# Substitutions in a minibinder against a bacterial DUF559 protein

A lone glutamate supplies the only acidic side chain at this site on a bacterial DUF559 domain-containing protein. Nearby lie a strand with accessible backbone and a helix bearing glycines and valines.

Target: MQLTNHHHLPYNPKLVERAKELRKNMTKAERKLWYEYLKNFQYRVHRQRPIDQFIVDFYCPELKLVIEIDGDSHNREDAQNYDLERTQILSGYGLTVIRFTNQEVLSNFEGVCGVIGSLIPPTPLDKGGFDPSLLRGFDPPNPP

Starting minibinder, 68 residues: QSEEIKKALRIIQEIIRVAEAMLNLLARAILYNGGDKELKKELRRIFRYLQELVEIYFELKKKIKEEQ

This is the structural model for those sequences.
């Protein structure tokens, strides 16, 4: 198991060679999203990253975010059951999964980027970027 | 006690799962409604809430580990 910087994202090391193959053979939608947007994202994004027994399409450690592009075969019943189990395991590691279809990426690319970009906080998280107004009715503690 | 913290962990995980489902539904709504600015603000709020819940989740997990 390889340790990560937050909550130790274990992965099966046998997936490393498979992940390299997937990076070399990305789909059209994956290439578009990576080269036109995620490669230069404000936070580091890893592509085809092994986590647990899965290889996720895109992983952003700073946001604890997984971005998946579902192929046309994901509409099959057995693929949907696999996606539910996968999502449950990833959420158990504290990761949030957001999913787009190939068609959404290829035909509404600006929309997809707009959704992902909306997840970037207005101030850096490590400087107490939390906005107390989002918790209307809570009294934040006074700073010392 | 450790058992009460474990119950809280299970509840927080379920809340996180529901919020993630809401995030994905809202993302869909944004895509199909021309990138509505108010929907994007709500998306960011839900995602921020998720990040806070994740932090609480791991803080509680840490407390269980320290008790063992």
């Amino acid at each position: 198991m390889q340790l990560t910087n937050h909550h130790h994202l274990p992965y099966n090391p046998k997936l490393v060679e498979r992940a390299k193959e997937l990076r070399k053979n990305m789909t059209k939608a994956e290439r578009k999203l990576w080269y036109e947007y995620l490669k230069n994202f404000q936070y580091r994004v890893h592509r085809q990253r092994p986590i647990d027994q899965f290889i996720v399409d895109f992983y952003c450690p700073e946001l604890k975010l997984v971005i998946e592009i579902d192929g046309d075969s994901h509409n099959r019943e057995d693929a949907q059951n696999y996606d539910l189990e996968r999502t449950q395991i990833l959420s158990g590691y504290g990761l949030t999964v957001i999913r787009f279809t190939n068609q959404e990426v290829l035909s509404n690319f600006e929309g997809v980027c707009g959704v992902i970009g909306s997840l970037i906080p207005p101030t850096p998280l490590d400087k107490g970027g939390f906005d107390p107004s989002l918790l209307r009715g809570f009294d934040p503690p006074n700073p010392p | 006690q450790s058992e009460e913290i474990k119950k809280a962990l299970r509840i927080i995980q379920e809340i996180i799962r529901v919020a993630e489902a809401m995030l994905n539904l809202l993302a869909r709504a944004i895509l199909y409604n021309g990138g509505d600015k108010e929907l994007k603000k709500e998306l960011r709020r839900i995602f921020r809430y998720l990040q806070e819940l994740v932090e609480i989740y791991f803080e509680l997990k840490k407390k269980i580990k320290e008790e063992q």

The binder meets the target with two helices. Each trial alters the template, meaning the best design so far. All structures and binding effects here are computed predictions rather than measurements.

## K40→Y/Q51→Y/Y57→I

Do these helix 2 substitutions make the association less stable? Yes, it is predicted to be far less stable. In the template, K40 rests against target G114 and S118, Q51 hydrogen-bonds to the target L63 backbone, and Y57 grazes target G92. The variant cannot be placed reliably, so its contacts offer no explanation.

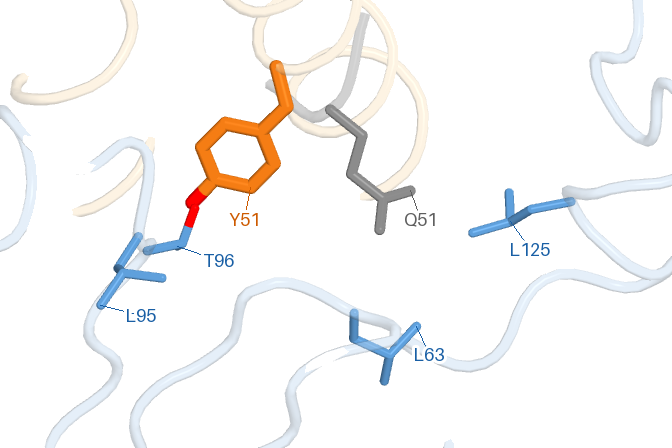
Q51→Y overlaid on the template's pose near target L63 and T96, with the old side chain gray, the new orange and target residues blue. The close-ups each come from a single predicted structure, whose polar contacts are dashed; a bond that most other predictions lack is treated as absent in the text.

## R28→E/R45→F/F58→H

Is binding better after these substitutions, or not? Not better; the prediction is about unchanged. On helix 1, E28 gives up arginine's salt bridge to target E104. On helix 2, H58 trades packing against target Y93 and G94 for a hydrogen bond to the G92 backbone, while position 45 stays off the interface. The salt bridge appears dispensable.

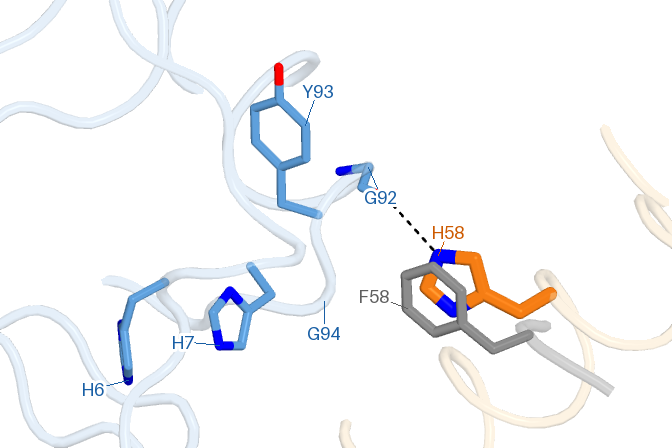
F58→H beside target G92, Y93 and G94.

## L31→P/F58→M

Does this pair leave binding intact? No, it impairs predicted binding. L31, on helix 1, nestles among target F100, E104, G111, V112 and V115. Proline packs against only G111 and V115, and the binder shifts. Since M58 keeps phenylalanine's partners, the short, helix-distorting proline is the likelier cause.

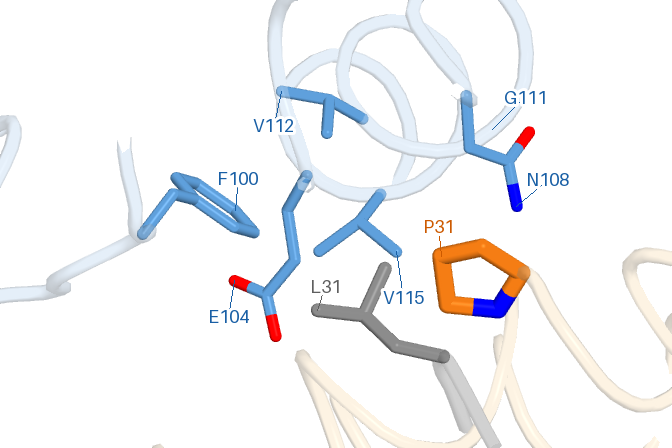
L31→P among target F100, G111, V112 and V115.

## R17→K/L31→E/R44→T

Do these changes destabilize the association? Yes, the modelled complex is far less stable. E31 loses target V112 and V115 and brings its negative charge near target E104. That mismatch probably outweighs T44's new hydrogen bond to the target S118 backbone. Binder position 17 remains marginal.

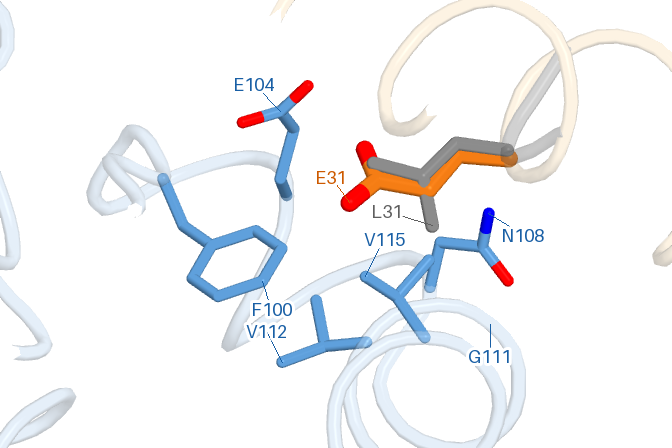
L31→E near target F100, E104 and V115.

## I5→L/R44→Q

Is binding better after this pair, or not? Better, yes, by prediction. On helix 2, R44 only brushes the target, whereas Q44 hydrogen-bonds to the backbone of target S118 and I120 and lies against P122. A shorter, neutral amide seems to suit this spot, where a target helix becomes a loop. Binder position 5 makes no lasting contact, though neither substitution is tested alone. Both enter the template.

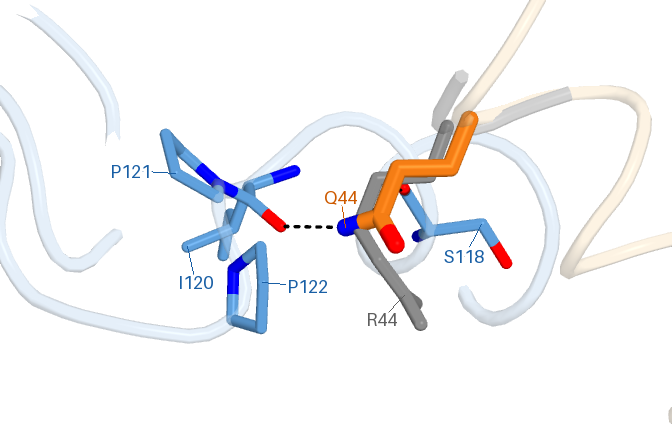
R44→Q beside target S118, I120 and P122.

## K40→T/V54→T/K62→Q

Do these helix 2 substitutions leave binding intact? Yes, predicted binding is essentially untouched. T54, similar in shape to valine, still meets target G94. T40 only skims target S118, and position 62 stays clear. The interface seems to absorb a shifted pose, and the template is retained.

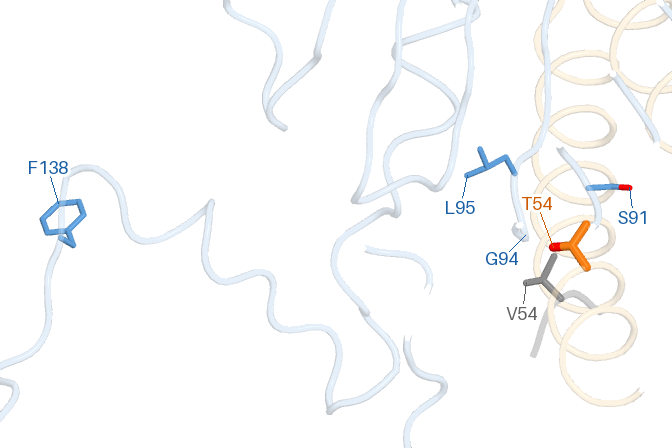
V54→T near target S91, G94 and L95.

## L23→F/R45→E

Does this pair make the association less stable? Yes, far less stable in the prediction. On helix 1, F23 presses against target T96, I98 and L119, where leucine hardly reaches, but binder E20, N24 and R28 each lose packing. The ring may crowd its neighbours off the target, although E45, outside the interface, could also contribute.

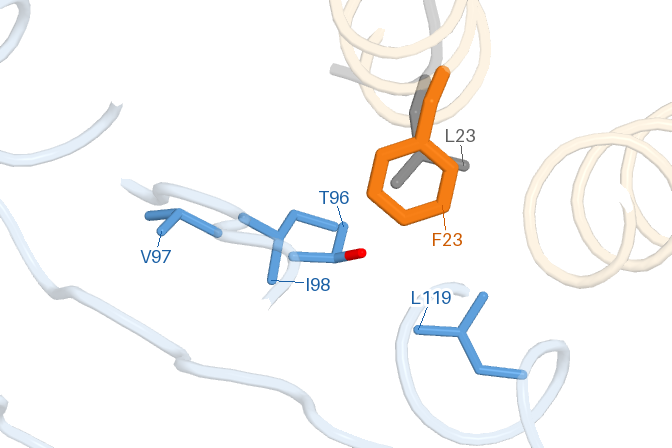
L23→F against target T96, I98 and L119.

## N24→Q/F58→E

Is binding better with these two, or not? It is predicted to be much worse. On helix 1, N24 hydrogen-bonds to the backbone of target V97 and R99. Q24 keeps only the R99 bond, and binder E20 also lets go of V97. Meanwhile, E58 abandons target Y93 and G94. The losses at the two sites cannot be separated.

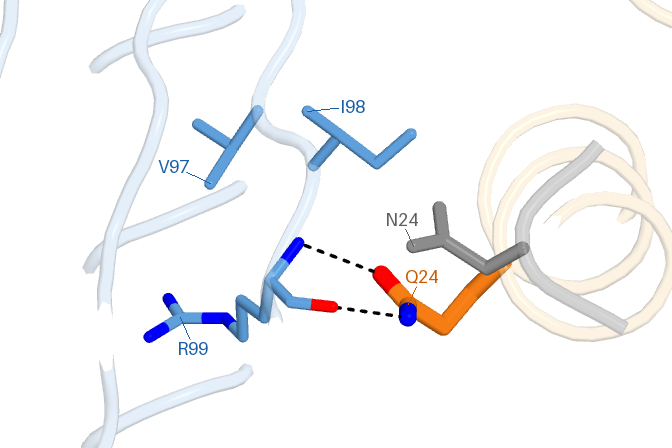
N24→Q along target V97, I98 and R99.

## I30→M/L31→Y

Do these adjacent substitutions leave binding intact? No, they impair modelled binding. M30 keeps its contact with target V115. Y31 gains hydrogen bonds to target E104 and S107 but loses F100 and V115 as the binder moves. Polar bonds apparently fail to repay the lost hydrophobic fit.

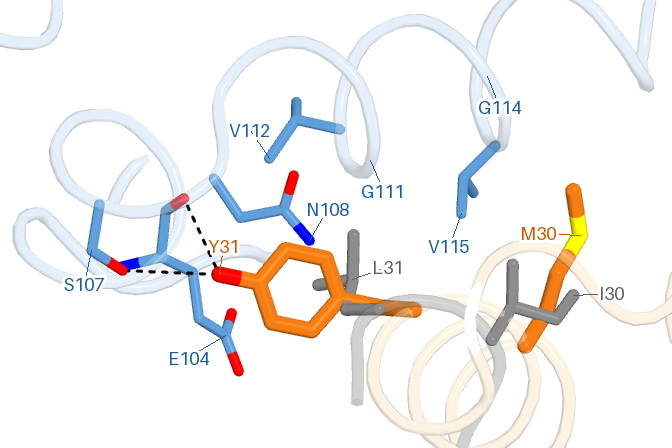
I30→M/L31→Y near target E104, S107 and V115.

## E20→M/A27→P/E55→L

Does this set destabilize the association? Yes, computed stability falls sharply. M20 leaves target V97 for M1 and S91, the pose changes, and binder N24 loses both hydrogen bonds to the strand. P27 gains packing against target I98 and V115 but may distort helix 1. L55 has no lasting partner.

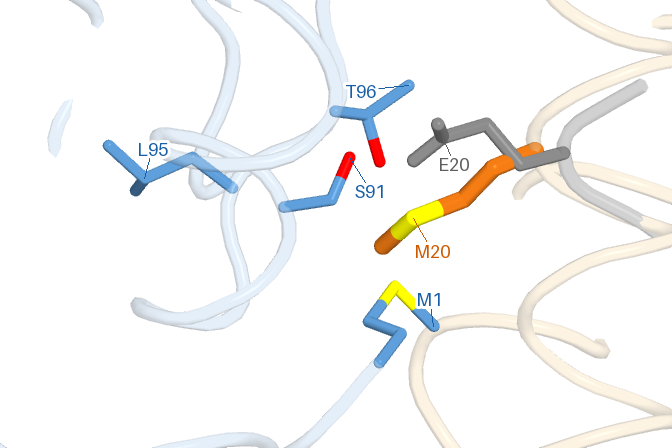
E20→M near target M1, S91 and T96, with the old binder overlaid on the new pose.

## L31→S/Q44→L

Is binding better after this exchange, or not? No, it is expected to be far worse. Small, polar S31 packs against target G111 alone. L44 reaches target L119, but its side chain cannot form glutamine's hydrogen bonds. The binder shifts, and either loss could be responsible.

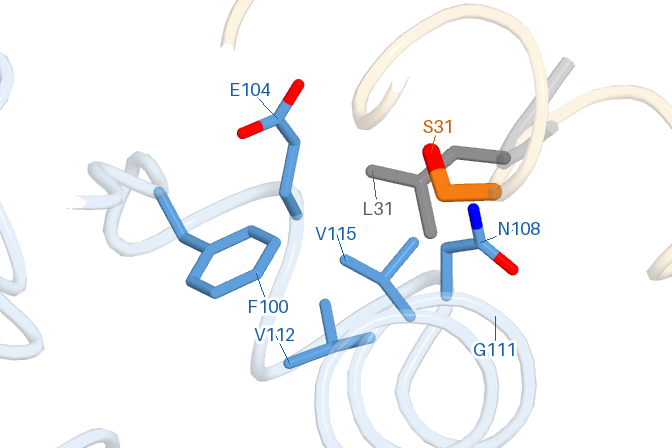
L31→S among target F100, G111 and V115.

## L31→M/K61→N

Does this pair leave binding intact? No, it severely impairs predicted binding. M31 keeps all of leucine's partners except target V115, and N61, on helix 2, loses a faint touch on target G92. Leucine's branched shape may matter, but such small changes do not fully explain the large drop.

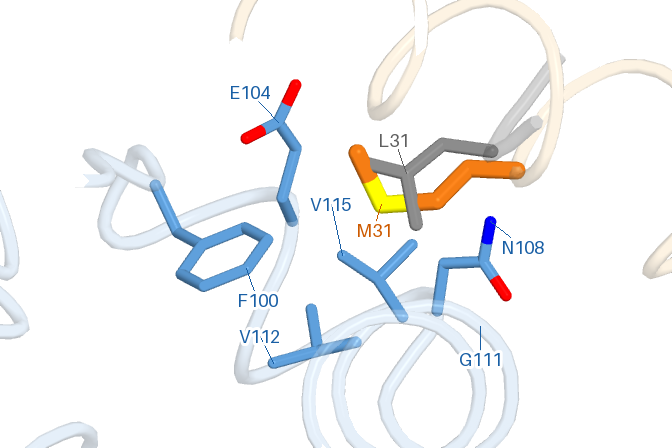
L31→M beside target F100, V112 and V115.

## E20→Q/R28→K/K40→V

Do these substitutions make the association less stable? No, predicted stability is about the same. Q20 still hydrogen-bonds to the target V97 backbone, and K28 preserves the salt bridge to target E104. V40 loses most of lysine's packing, apparently at little cost. The template is unchanged.

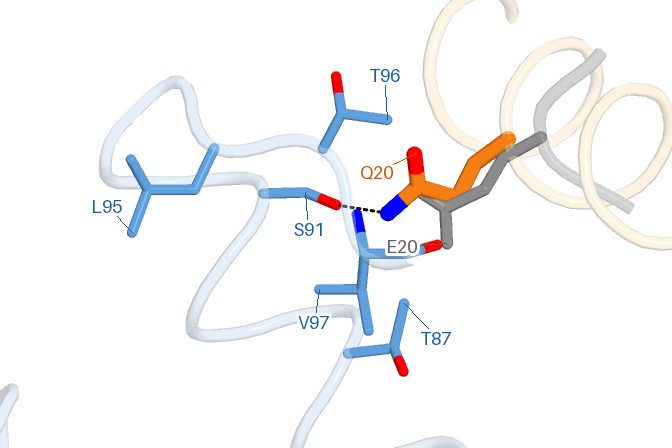
E20→Q near target S91, T96 and V97.

## R28→Y/L31→F/F47→M

Is binding better after these three, or not? It is far worse in the prediction. They alter the template's salt bridge to target E104, its buried leucine, and helix 2's F47, which covers target L63, L65, T96 and L119. Disturbing both hydrophobic patches may be too much, but no dependable pose emerges to show why.

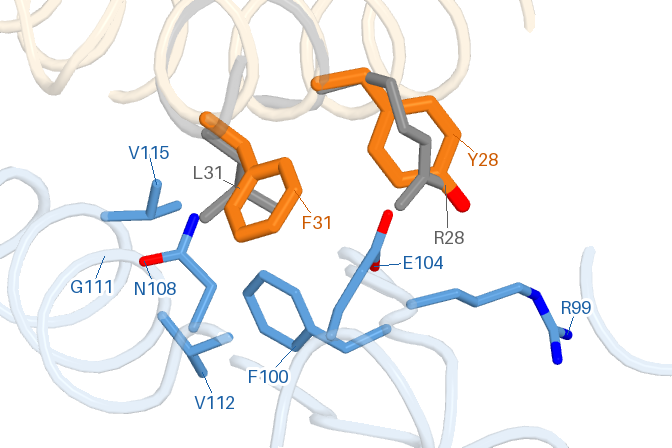
R28→Y/L31→F overlaid on the template's pose near target R99, F100 and E104.

## R17→E/K40→V/L43→Y

Does this set leave binding intact? No, modelled binding suffers greatly. E17, on helix 1, loosens contact with target Q88. Y43, on helix 2, still meets target V115 and L119, but binder Q44 loses its bond to target I120, and binder F47 loses target L65. V40 is tolerated in an earlier trial, so suspicion falls on tyrosine's bulk or the charge reversal.

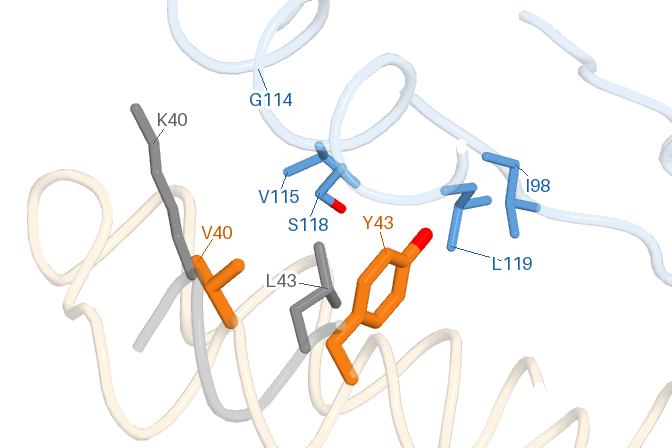
K40→V/L43→Y beside target V115, S118 and L119.

## E20→L/N24→Q/V54→F

Do these changes make the association less stable? No, it is predicted to become more stable. Where valine meets only target G94, F54 spreads across S91, G94 and L95, plausibly because glycine leaves room for a ring. L20 trades a hydrogen bond to target V97 for packing on T96, while Q24 leaves target V97 and I98 but holds R99.

All three enter the template, with credit unresolved. N24→Q also occurs in the much poorer F58→E variant, so a substitution cannot be judged from one combination.

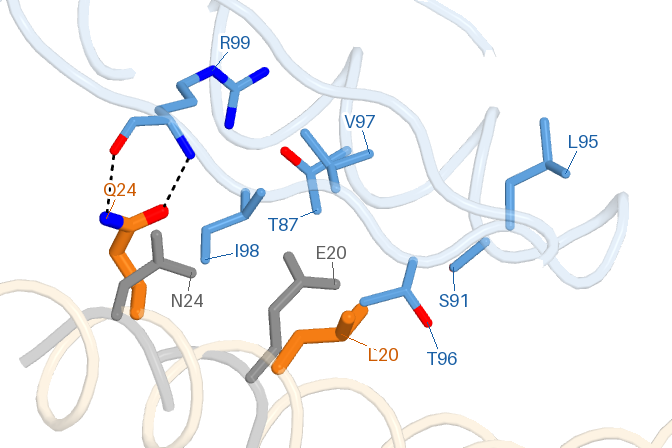
E20→L/N24→Q along target T96, V97 and R99.

## L23→I/R28→V

Is binding better after this pair, or not? Not better; computed binding is about level. I23 settles against target T96 and I98, while V28 loses target R99 and E104. The effects may offset each other, but the salt bridge again looks optional. Neither substitution is kept.

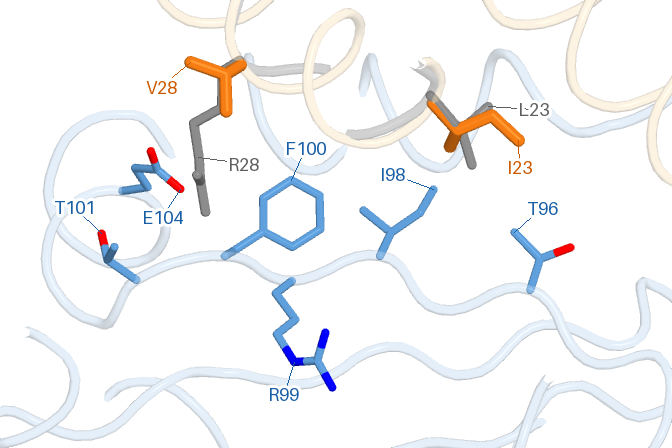
L23→I/R28→V near target T96, I98, R99 and E104.

## I56→V/E59→A

Do these substitutions leave binding intact? Yes, it is essentially untouched in the prediction. Neither helix 2 position holds the target before or after, which probably explains why trimming them matters little, even though binder Q51 loses a hydrogen bond to target T96. The template stands.

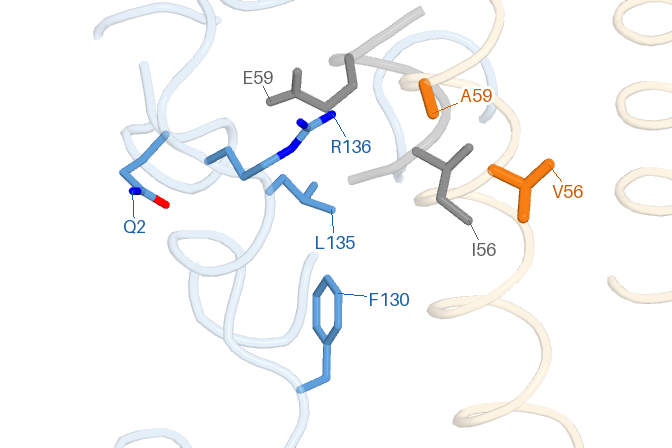
I56→V/E59→A with target Q2, F130, L135 and R136.

## I12→V/L23→Q/F47→D

Does this set destabilize the association? Yes, the predicted loss is large. D47 hydrogen-bonds to target T96 but forfeits phenylalanine's packing against L63 and L119. Q23 brings a polar side chain to target I98, and the binder shifts, while V12 stays off the interface. Polar groups probably suit these greasy surfaces poorly.

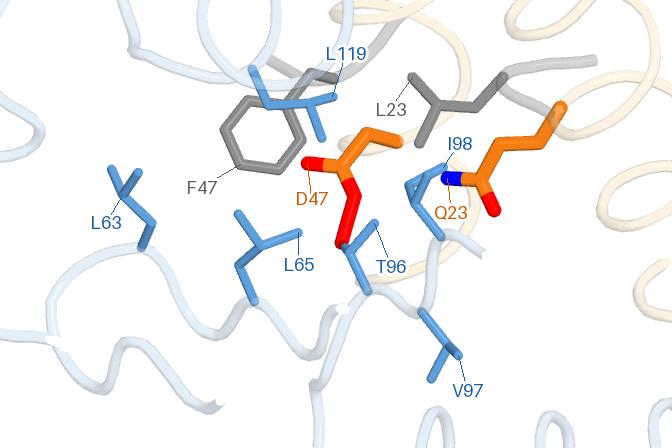
L23→Q/F47→D near target L63, T96, I98 and L119.

## What the target wants

The best design by prediction carries I5→L/E20→L/N24→Q/R44→Q/V54→F.

Final sequence: QSEELKKALRIIQEIIRVALAMLQLLARAILYNGGDKELKKELQRIFRYLQELFEIYFELKKKIKEEQ

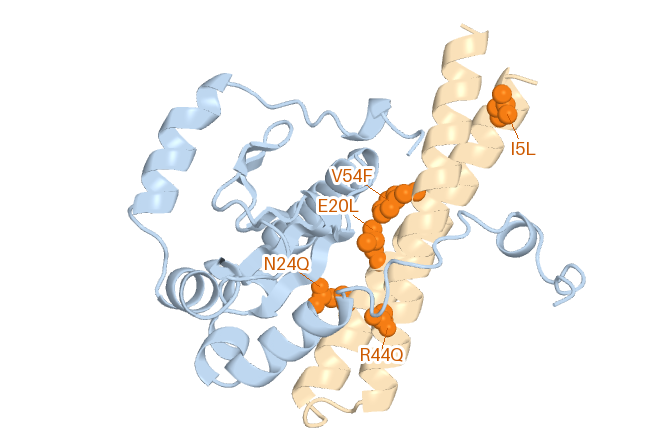
The final complex, with the target pale blue, the binder pale orange and side chains that differ from the start as orange spheres.

The predictions favor leucine at binder position 31, spanning target F100, V112 and V115. Every variant that replaces it fares worse, though each also carries other substitutions. They likewise favor hydrophobic L43 and F47 against target L119, leucine at 20 against target T96, and phenylalanine at 54 over target G94. Among polar contacts, they favor amides that reach the target's backbone: glutamine at 44 for S118 and I120, and glutamine or asparagine at 24 for R99.

Binder positions 28 and 40 appear permissive, and pairing with target E104 seems unnecessary. The predictions argue against proline in helix 1, aromatic bulk at 23 or 43, and acidic side chains at 31, 47 or 58.